The target is a YubB ferredoxin-like domain-containing protein, possibly represented by a single domain, with the sequence: MPNWCEGTLKVRGSKEDIINFLKNGIKPMGHFSDSEEAEIKEEEYFMIVKTGKSGFYLNDSRRGFIEEDEIWFDYEQDVLALEYKQAWGIEAHELASISEKYNVDFKIYGYERGMEFNQDIEIHKGTIIKNEEVKFKDYTWECTNPNIGG

The starting design is a minibinder of 69 residues: SREKLDEMSEMLDDFWEFLDDLYDIVEAARDEVEGDGEKYDKYSEMLEILLNMLGATQEMMVIVKKLKQ

Predicted complex (target, then binder):
Amino acid sequence: MPNWCEGTLKVRGSKEDIINFLKNGIKPMGHFSDSEEAEIKEEEYFMIVKTGKSGFYLNDSRRGFIEEDEIWFDYEQDVLALEYKQAWGIEAHELASISEKYNVDFKIYGYERGMEFNQDIEIHKGTIIKNEEVKFKDYTWECTNPNIGG
Amino acid sequence: SREKLDEMSEMLDDFWEFLDDLYDIVEAARDEVEGDGEKYDKYSEMLEILLNMLGATQEMMVIVKKLKQ
């Protein structure tokens, strides 16, 4: 079984950088030959990115997924929150590469219930600020969501 | 029932892992024949098929997750 590590991926950056990330840094899930471009609706105060599939791959990763088929980015908020999971744990260096490419920050606290650890990752425009594994035995109070990950 | 959905999740996870492992093997085989364009293209076709299977498996995992909610 893959060790799925799941959490809310927070994306922080300028409006323009987050829009660019949403347009170019994610790809609808599914059949490669049936893969359509995401449906993008840009409005005065928000942007919607939508797919007929179950979600998006992060960048070109086959192991990292955004489990939302419709993403709303409110331009008044500088932080975008995405439900994310990755097989075999969250790859901080992969996130750092994407963070650098799109000039955005990433923050995620991920839960891997099966192997009884969490990941605490913070990245600033390509630089890994924090990349820590937190074992359940070390801090069980904050590891309170037994239904996420595994 | 929830028990059946849990069983589906376990089977889909195992199947996803099997496909992901096979992808790595086929990719390695393709890289070994980079100088043979015809063989390289056939392995690339296999990788595209595997990406489709991985994507379809992910779709099923999400559906099962939604059914558990």

The site on the target combines strand residues, including W4, Y57, F65 and K85, with the N-terminus and several loops. In the binder's first helix, W16 lies against target P2, W4, R63, F65 and A87, while D20 and D24 form salt bridges with target R62 and R63. The second helix runs past target H31, F32, K53 and S54 and reaches E6 and E67.

All structures and binding outcomes here are computed predictions, not experimental measurements. Each trial makes one or more replacements in the binder and is compared with the incumbent, the best design so far.

## Trial 1: positions 13, 20 and 62

The combination D13E, D20W and V62I ranks lower than the starting design. In the incumbent, binder D13 hydrogen-bonds to target W4, D20 pairs with the target's arginines, and V62 touches target S54. The variant cannot be placed reliably, so its contacts are unknown. Exchanging a carboxylate for a bulky indole beside those arginines is a plausible cost, but no replacement is tested alone.

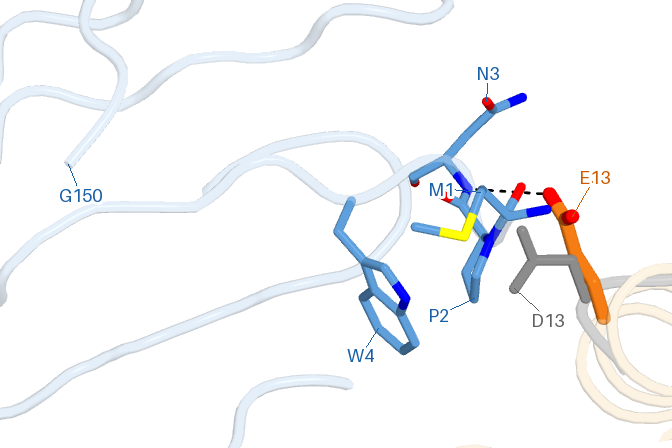
D13E near target M1, P2 and W4, with the old side chain in gray, the new one in orange and target residues in blue. These views use one predicted model apiece and draw its polar contacts as dashes; the text follows the consensus of the predictions, so the two can differ.

## Trial 2: positions 13, 14 and 65

Together, D13K, D14E and K65G are disfavored by the calculation, which finds no dependable binding arrangement. Binder D14 only grazes target M1, so the other changes look more consequential. D13K reverses the charge beside target W4, and K65G removes the side chain that forms salt bridges with target E6 and E67. Glycine also tends to destabilize helices.

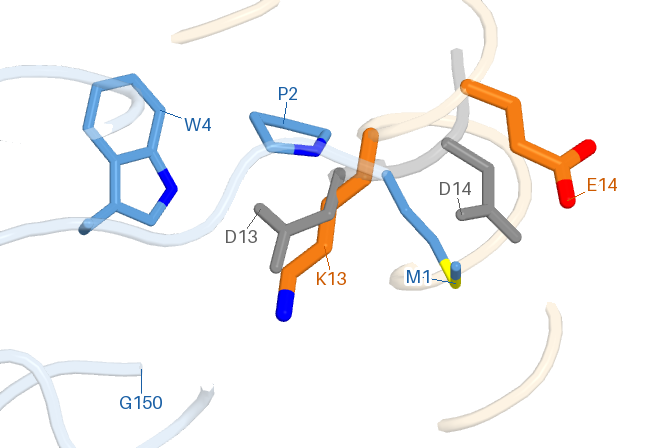
D13K and D14E beside target M1, P2 and W4.

## Trial 3: position 54

L54F is predicted to impair binding. The binder's leucine makes only marginal contact with target R62, yet phenylalanine leaves the complex without a trustworthy model. So slight a contact does not explain the result, though the ring may fit poorly at the interface or between the binder's helices.

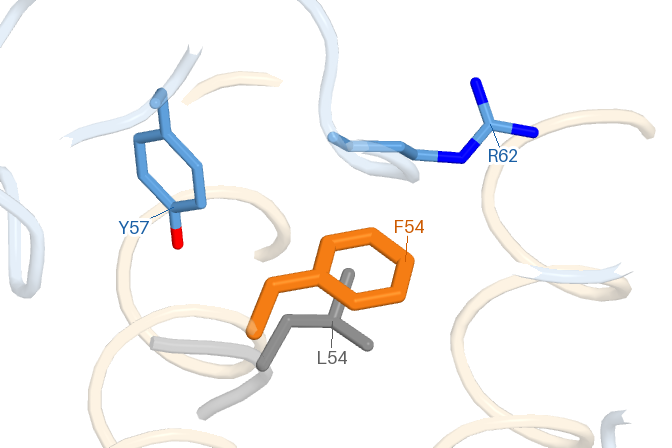
L54F with target Y57 and R62.

## Trial 4: positions 20, 51 and 59

With D20L, L51R and E59D, the design ranks lower and its placement is uncertain. Binder position 20 loses the charge that complements target R62 and R63, while position 51 gains a positive charge where leucine rests against that same R62. Both changes seem electrostatically unsuitable. E59D shortens the side chain that hydrogen-bonds to target S54, with an effect that cannot be separated from theirs.

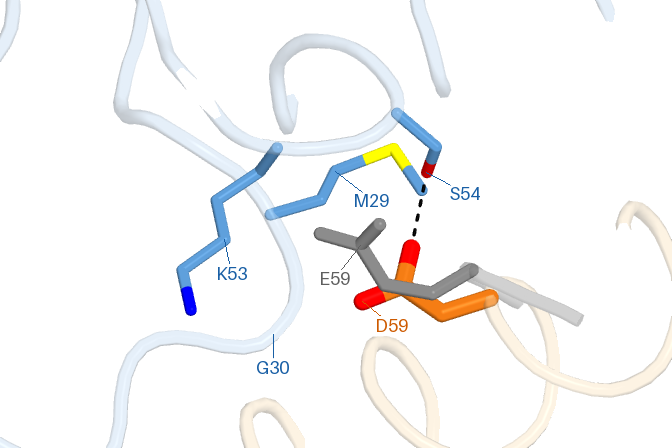
E59D near target M29, K53 and S54.

## Trial 5: positions 10, 58 and 62

E10R, Q58N and V62A leave the ranking about the same. Binder R10 has no persistent partner, where glutamate only brushed target M1. N58 retains the contact with target F65 and adds M29, while the smaller A62 nearly loses touch with target S54. These changes may be individually minor or may offset one another. The starting design remains the incumbent.

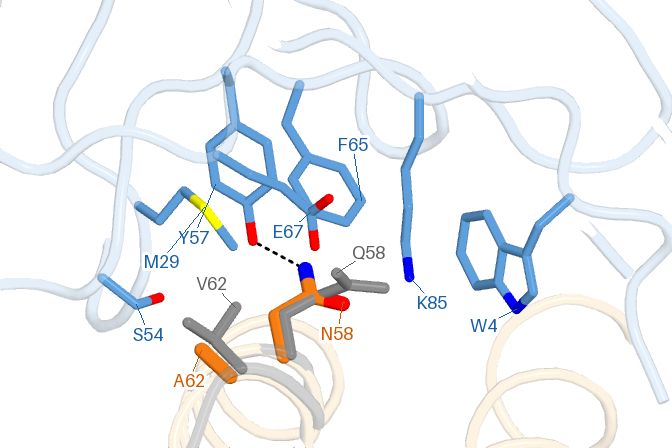
Q58N and V62A near target M29, S54 and F65.

## Trial 6: position 58

Q58M alone makes no appreciable difference to predicted binding. The binder's glutamine touches target F65, and methionine extends this contact to W4 and M29. A flexible, nonpolar side chain is chemically suited to that patch, but the broader contact brings no clear advantage here, and the replacement is not kept.

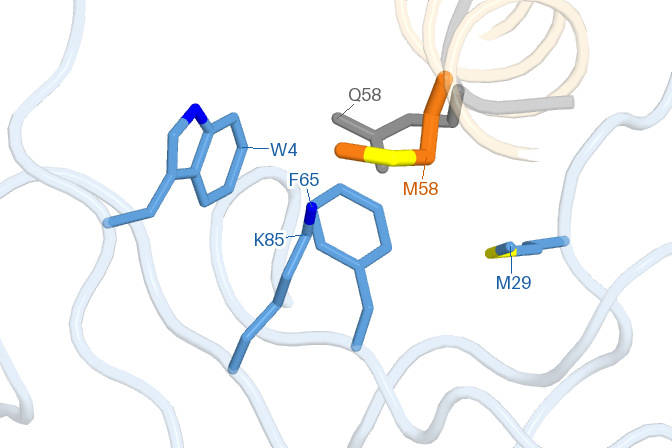
Q58M among target W4, M29, F65 and K85.

## Trial 7: position 51

L51Y is favored by the calculation. Whereas leucine contacts only target R62, tyrosine also lies against target Y57, and its backbone forms a hydrogen bond with that residue. An aromatic ring offers a broad face to both tyrosine and arginine, which may account for the gain. Elsewhere, binder V62 reaches target E67, and E59 gives up its hydrogen bond to the side chain of target S54. This design becomes the incumbent.

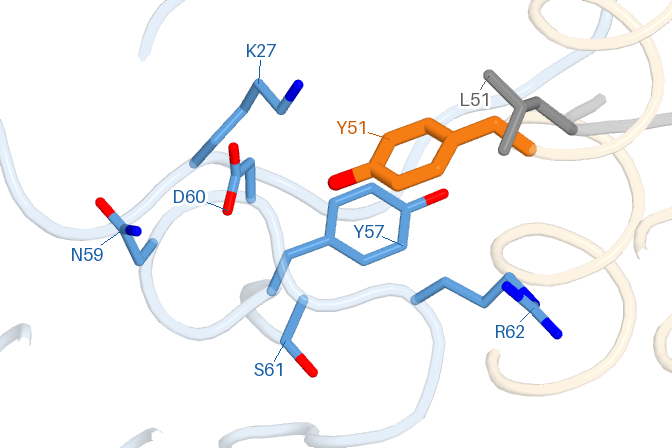
L51Y with target Y57, D60, S61 and R62.

## Trial 8: positions 51, 58 and 62

Y51F, Q58M and V62I together are predicted to improve binding. Binder F51 preserves tyrosine's interactions and adds contact with target D60 and S61, suggesting that the hydroxyl is dispensable. Binder Q58, which in the incumbent touches target M29 and F65 and hydrogen-bonds to K85, gives way to a methionine that contacts these residues and W4. I62 adds target M29 to valine's contacts with S54 and E67.

A more continuous nonpolar surface may be responsible, although no single replacement can be credited, and Q58M was neutral alone in the starting design. All three are carried forward.

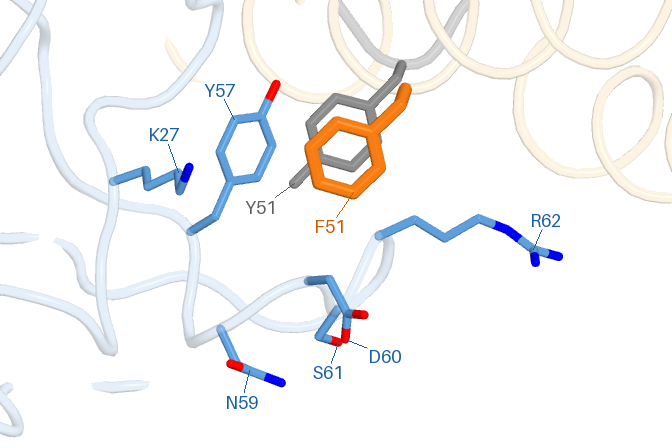
Y51F with target Y57, D60, S61 and R62.

## Trial 9: position 10

The calculation is essentially indifferent to E10F, which is not retained. Both glutamate and phenylalanine touch target M1, and the ring finds no further partner. A chain terminus is often mobile and may offer little reward for added hydrophobic surface.

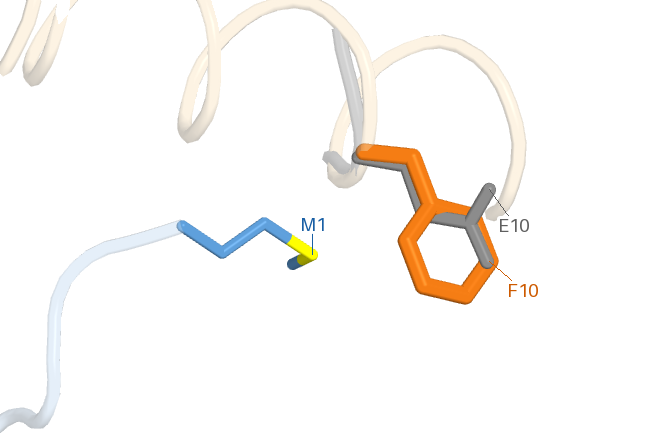
E10F beside target M1.

## Trial 10: positions 17, 54 and 59

The set E17N, L54K and E59D ranks far lower, with no reliable model of the complex. In the incumbent, binder E17 hydrogen-bonds to the backbone of target M1 and touches P2 and W88, which the shorter asparagine might not reach. L54K puts a positive charge where leucine now rests against target R62. E59D shortens the side chain beside target S54, but its contribution is again obscured.

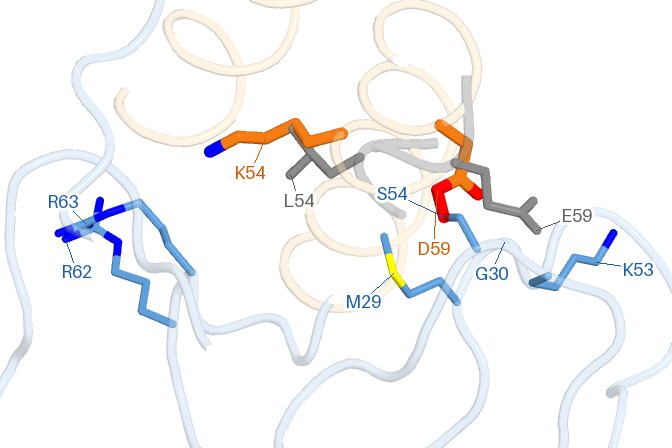
E59D and L54K near target K53, S54, R62 and R63.

## Trial 11: positions 10, 58 and 66

E10D, M58Q and K66R are jointly disfavored by the calculation. Binder D10 still touches target M1. Q58 recovers its hydrogen bond to target K85 but lacks methionine's contact with W4. Binder K66 scarcely reaches target D69, whereas arginine forms a salt bridge with it and a hydrogen bond to the backbone of target S54.

Meanwhile, binder N52 loses its contacts with target H31 and F32. The new polar interactions apparently fail to compensate for the losses.

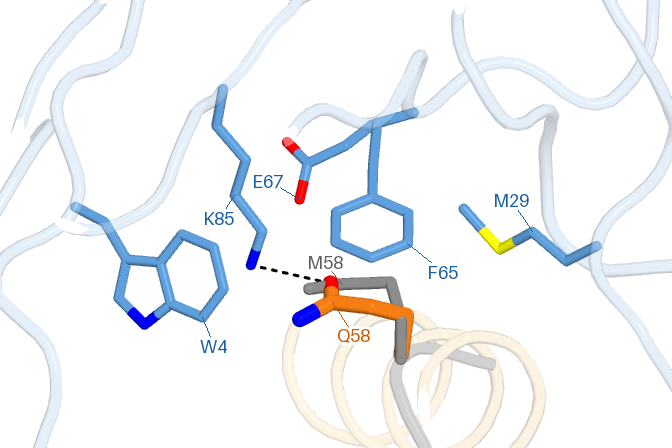
M58Q among target W4, M29, F65 and K85.

## Trial 12: positions 23, 51 and 54

Y23W, F51L and L54I are predicted to impair binding substantially. All three binder positions still contact target R62, and L51 keeps the interactions with target Y57, but it no longer reaches D60 or S61. Binder D20 and N52 gain some contact, while W16 loses target F65, E17 loses P2, and D24 loses its salt bridge with R63.

These scattered changes suggest that reshaping the cluster around target R62 shifts the first helix. Losing the ring at position 51 plausibly contributes, in line with trial 7.

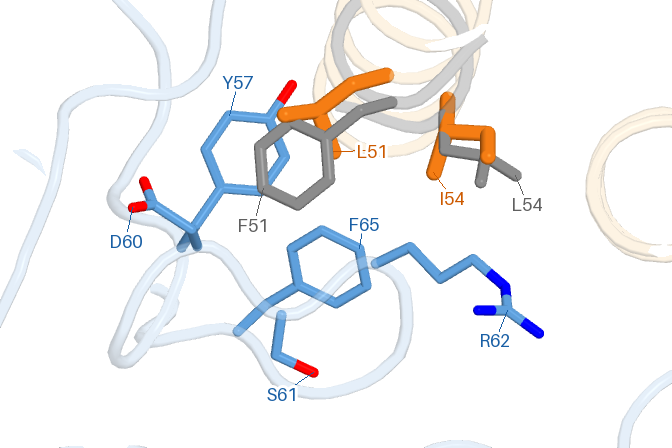
F51L and L54I near target Y57, D60, S61 and R62.

## Trial 13: positions 13, 16 and 54

The calculation strongly disfavors D13A, W16H and L54N, and gives no credible placement for the variant. Binder W16 spans a largely nonpolar patch that the smaller, more polar histidine is unlikely to cover as well. Alanine at position 13 cannot make the side-chain hydrogen bond to target W4, and asparagine replaces the leucine against target R62. The tryptophan is an obvious suspect, but its role is not isolated.

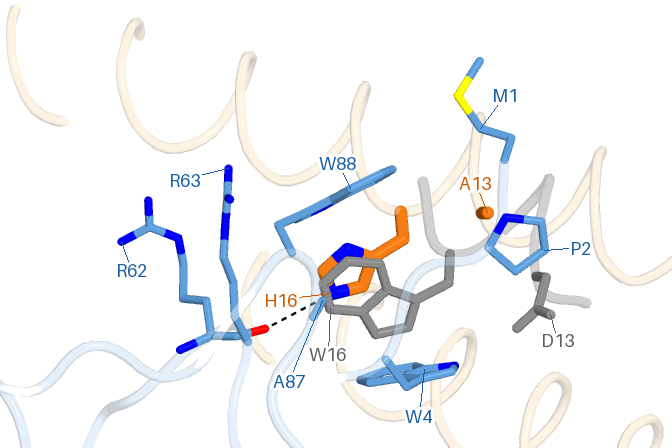
W16H and D13A near target P2, W4, R63, A87 and W88.

## Trial 14: position 59

E59M on its own ranks far below the incumbent. The binder's glutamate touches target M29, K53 and S54 and is hydrogen-bonded to S54. Methionine keeps contact with M29 and S54 and gains H31, but loses K53 and the hydrogen bonding. Farther along the helix, binder F51 loses its backbone bond to target Y57 and its contacts with D60 and S61. A carboxylate at position 59 therefore appears to help hold the second helix in place.

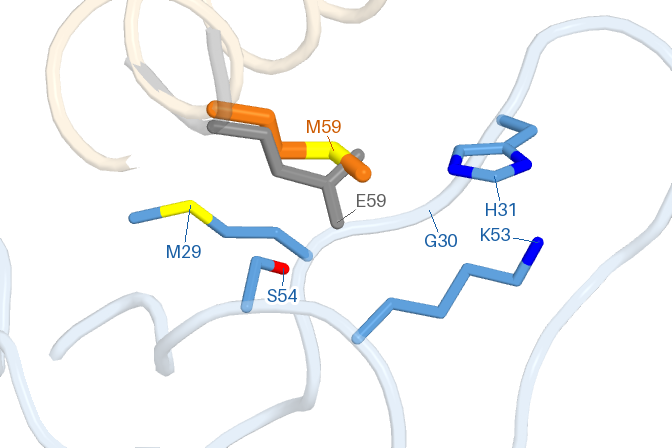
E59M near target M29, H31, K53 and S54.

## Trial 15: positions 51, 58 and 62

F51L, M58R and I62V bring a large predicted loss of binding. Of phenylalanine's partners, binder L51 retains only target R62, and V62 keeps only target S54. Binder R58 forms a salt bridge with target E67, but leaves M29 and brings its positive charge close to target K85.

Binder A56 gains contact with target H31, while N52 loses its hydrogen bond there and L54 leaves target R62. Reduced packing and charge repulsion probably outweigh the new ion pair.

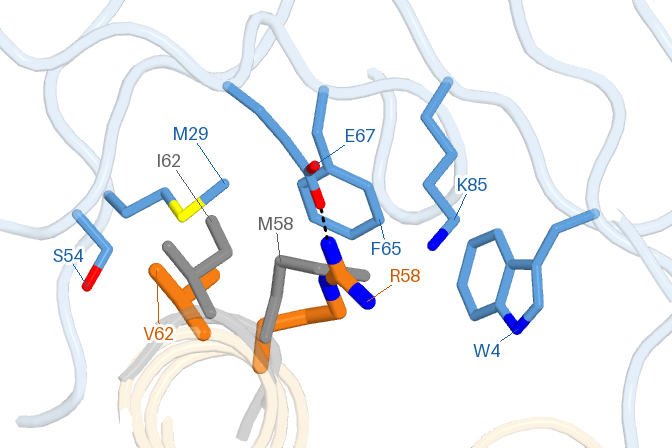
M58R and I62V near target M29, F65, E67 and K85.

## Trial 16: positions 9, 13 and 59

The combination S9D, D13G and E59D ranks higher and becomes the incumbent. Binder D9 just reaches target M1, where serine had no consistent contact. G13 loses aspartate's hydrogen bond to target W4 and only skims M1 and P2. Binder E17 also loses packing against M1 and P2, and M61 against W4.

Binder D59 keeps glutamate's backbone-mediated hydrogen bonds with target S54 and adds one to the serine side chain. The shorter acid may suit this loop better, but the gain belongs to the whole set. The result also shows that D13 is dispensable here, and that the lower rankings in trials 4 and 10 need not reflect E59D.

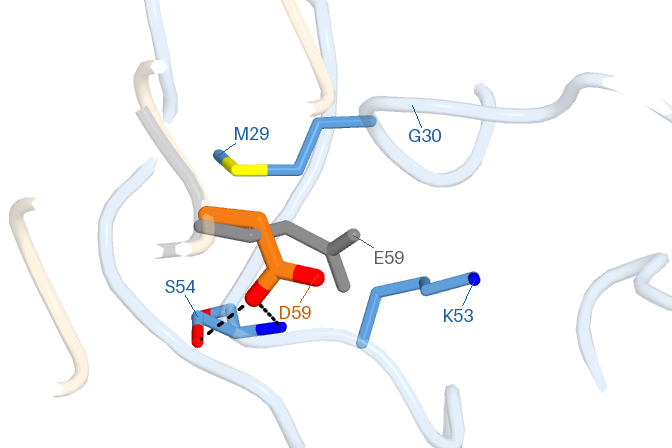
E59D near target M29, G30, K53 and S54.

## The resulting design

The design from trial 16 is the best overall, ranking far higher than the start, with a confidently predicted interface. It carries S9D, D13G, L51F, Q58M, E59D and V62I, and its sequence is: SREKLDEMDEMLGDFWEFLDDLYDIVEAARDEVEGDGEKYDKYSEMLEILFNMLGATMDMMIIVKKLKQ

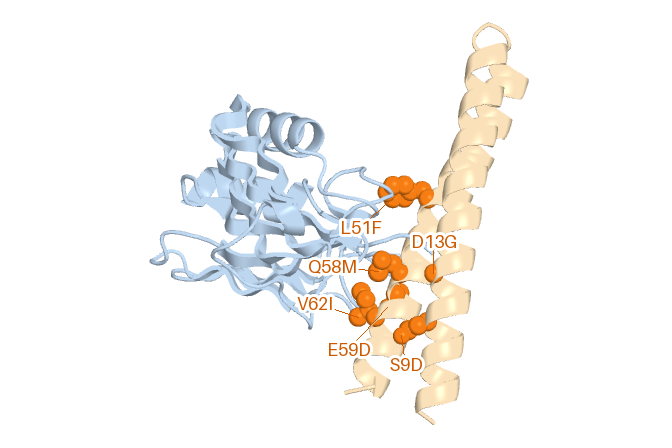
The final complex, with the target in pale blue, the binder in pale orange and side chains that differ from the start as orange spheres.

## What the predictions favor

The clearest preferences, supported by single replacements, lie in the binder's second helix. Position 51 favors an aromatic ring against target Y57 and R62. Position 59 favors an acid that can hydrogen-bond to target S54, rather than methionine. Position 54 favors leucine over phenylalanine. With evidence only from combinations, nonpolar M58 and I62 suit the surface around target M29, while binder N52 and K65 supply polar contacts to target H31 and E67.

In the first helix, the best design retains W16 over target W4, F65 and A87, E17 at the target's N-terminus, Y23 against target R62, and D20 and D24 opposite R62 and R63. Their individual importance is inferred from contacts, since none is varied alone. Position 10 is tolerant, and position 13 can do without a side chain.

The predictions argue against removing acids or adding positive charge near target R62 and R63, placing arginine beside target K85, and shrinking the aromatic side chains at binder positions 16 and 51. They favor preserving the fit of both helices over adding a salt bridge at the expense of existing contacts.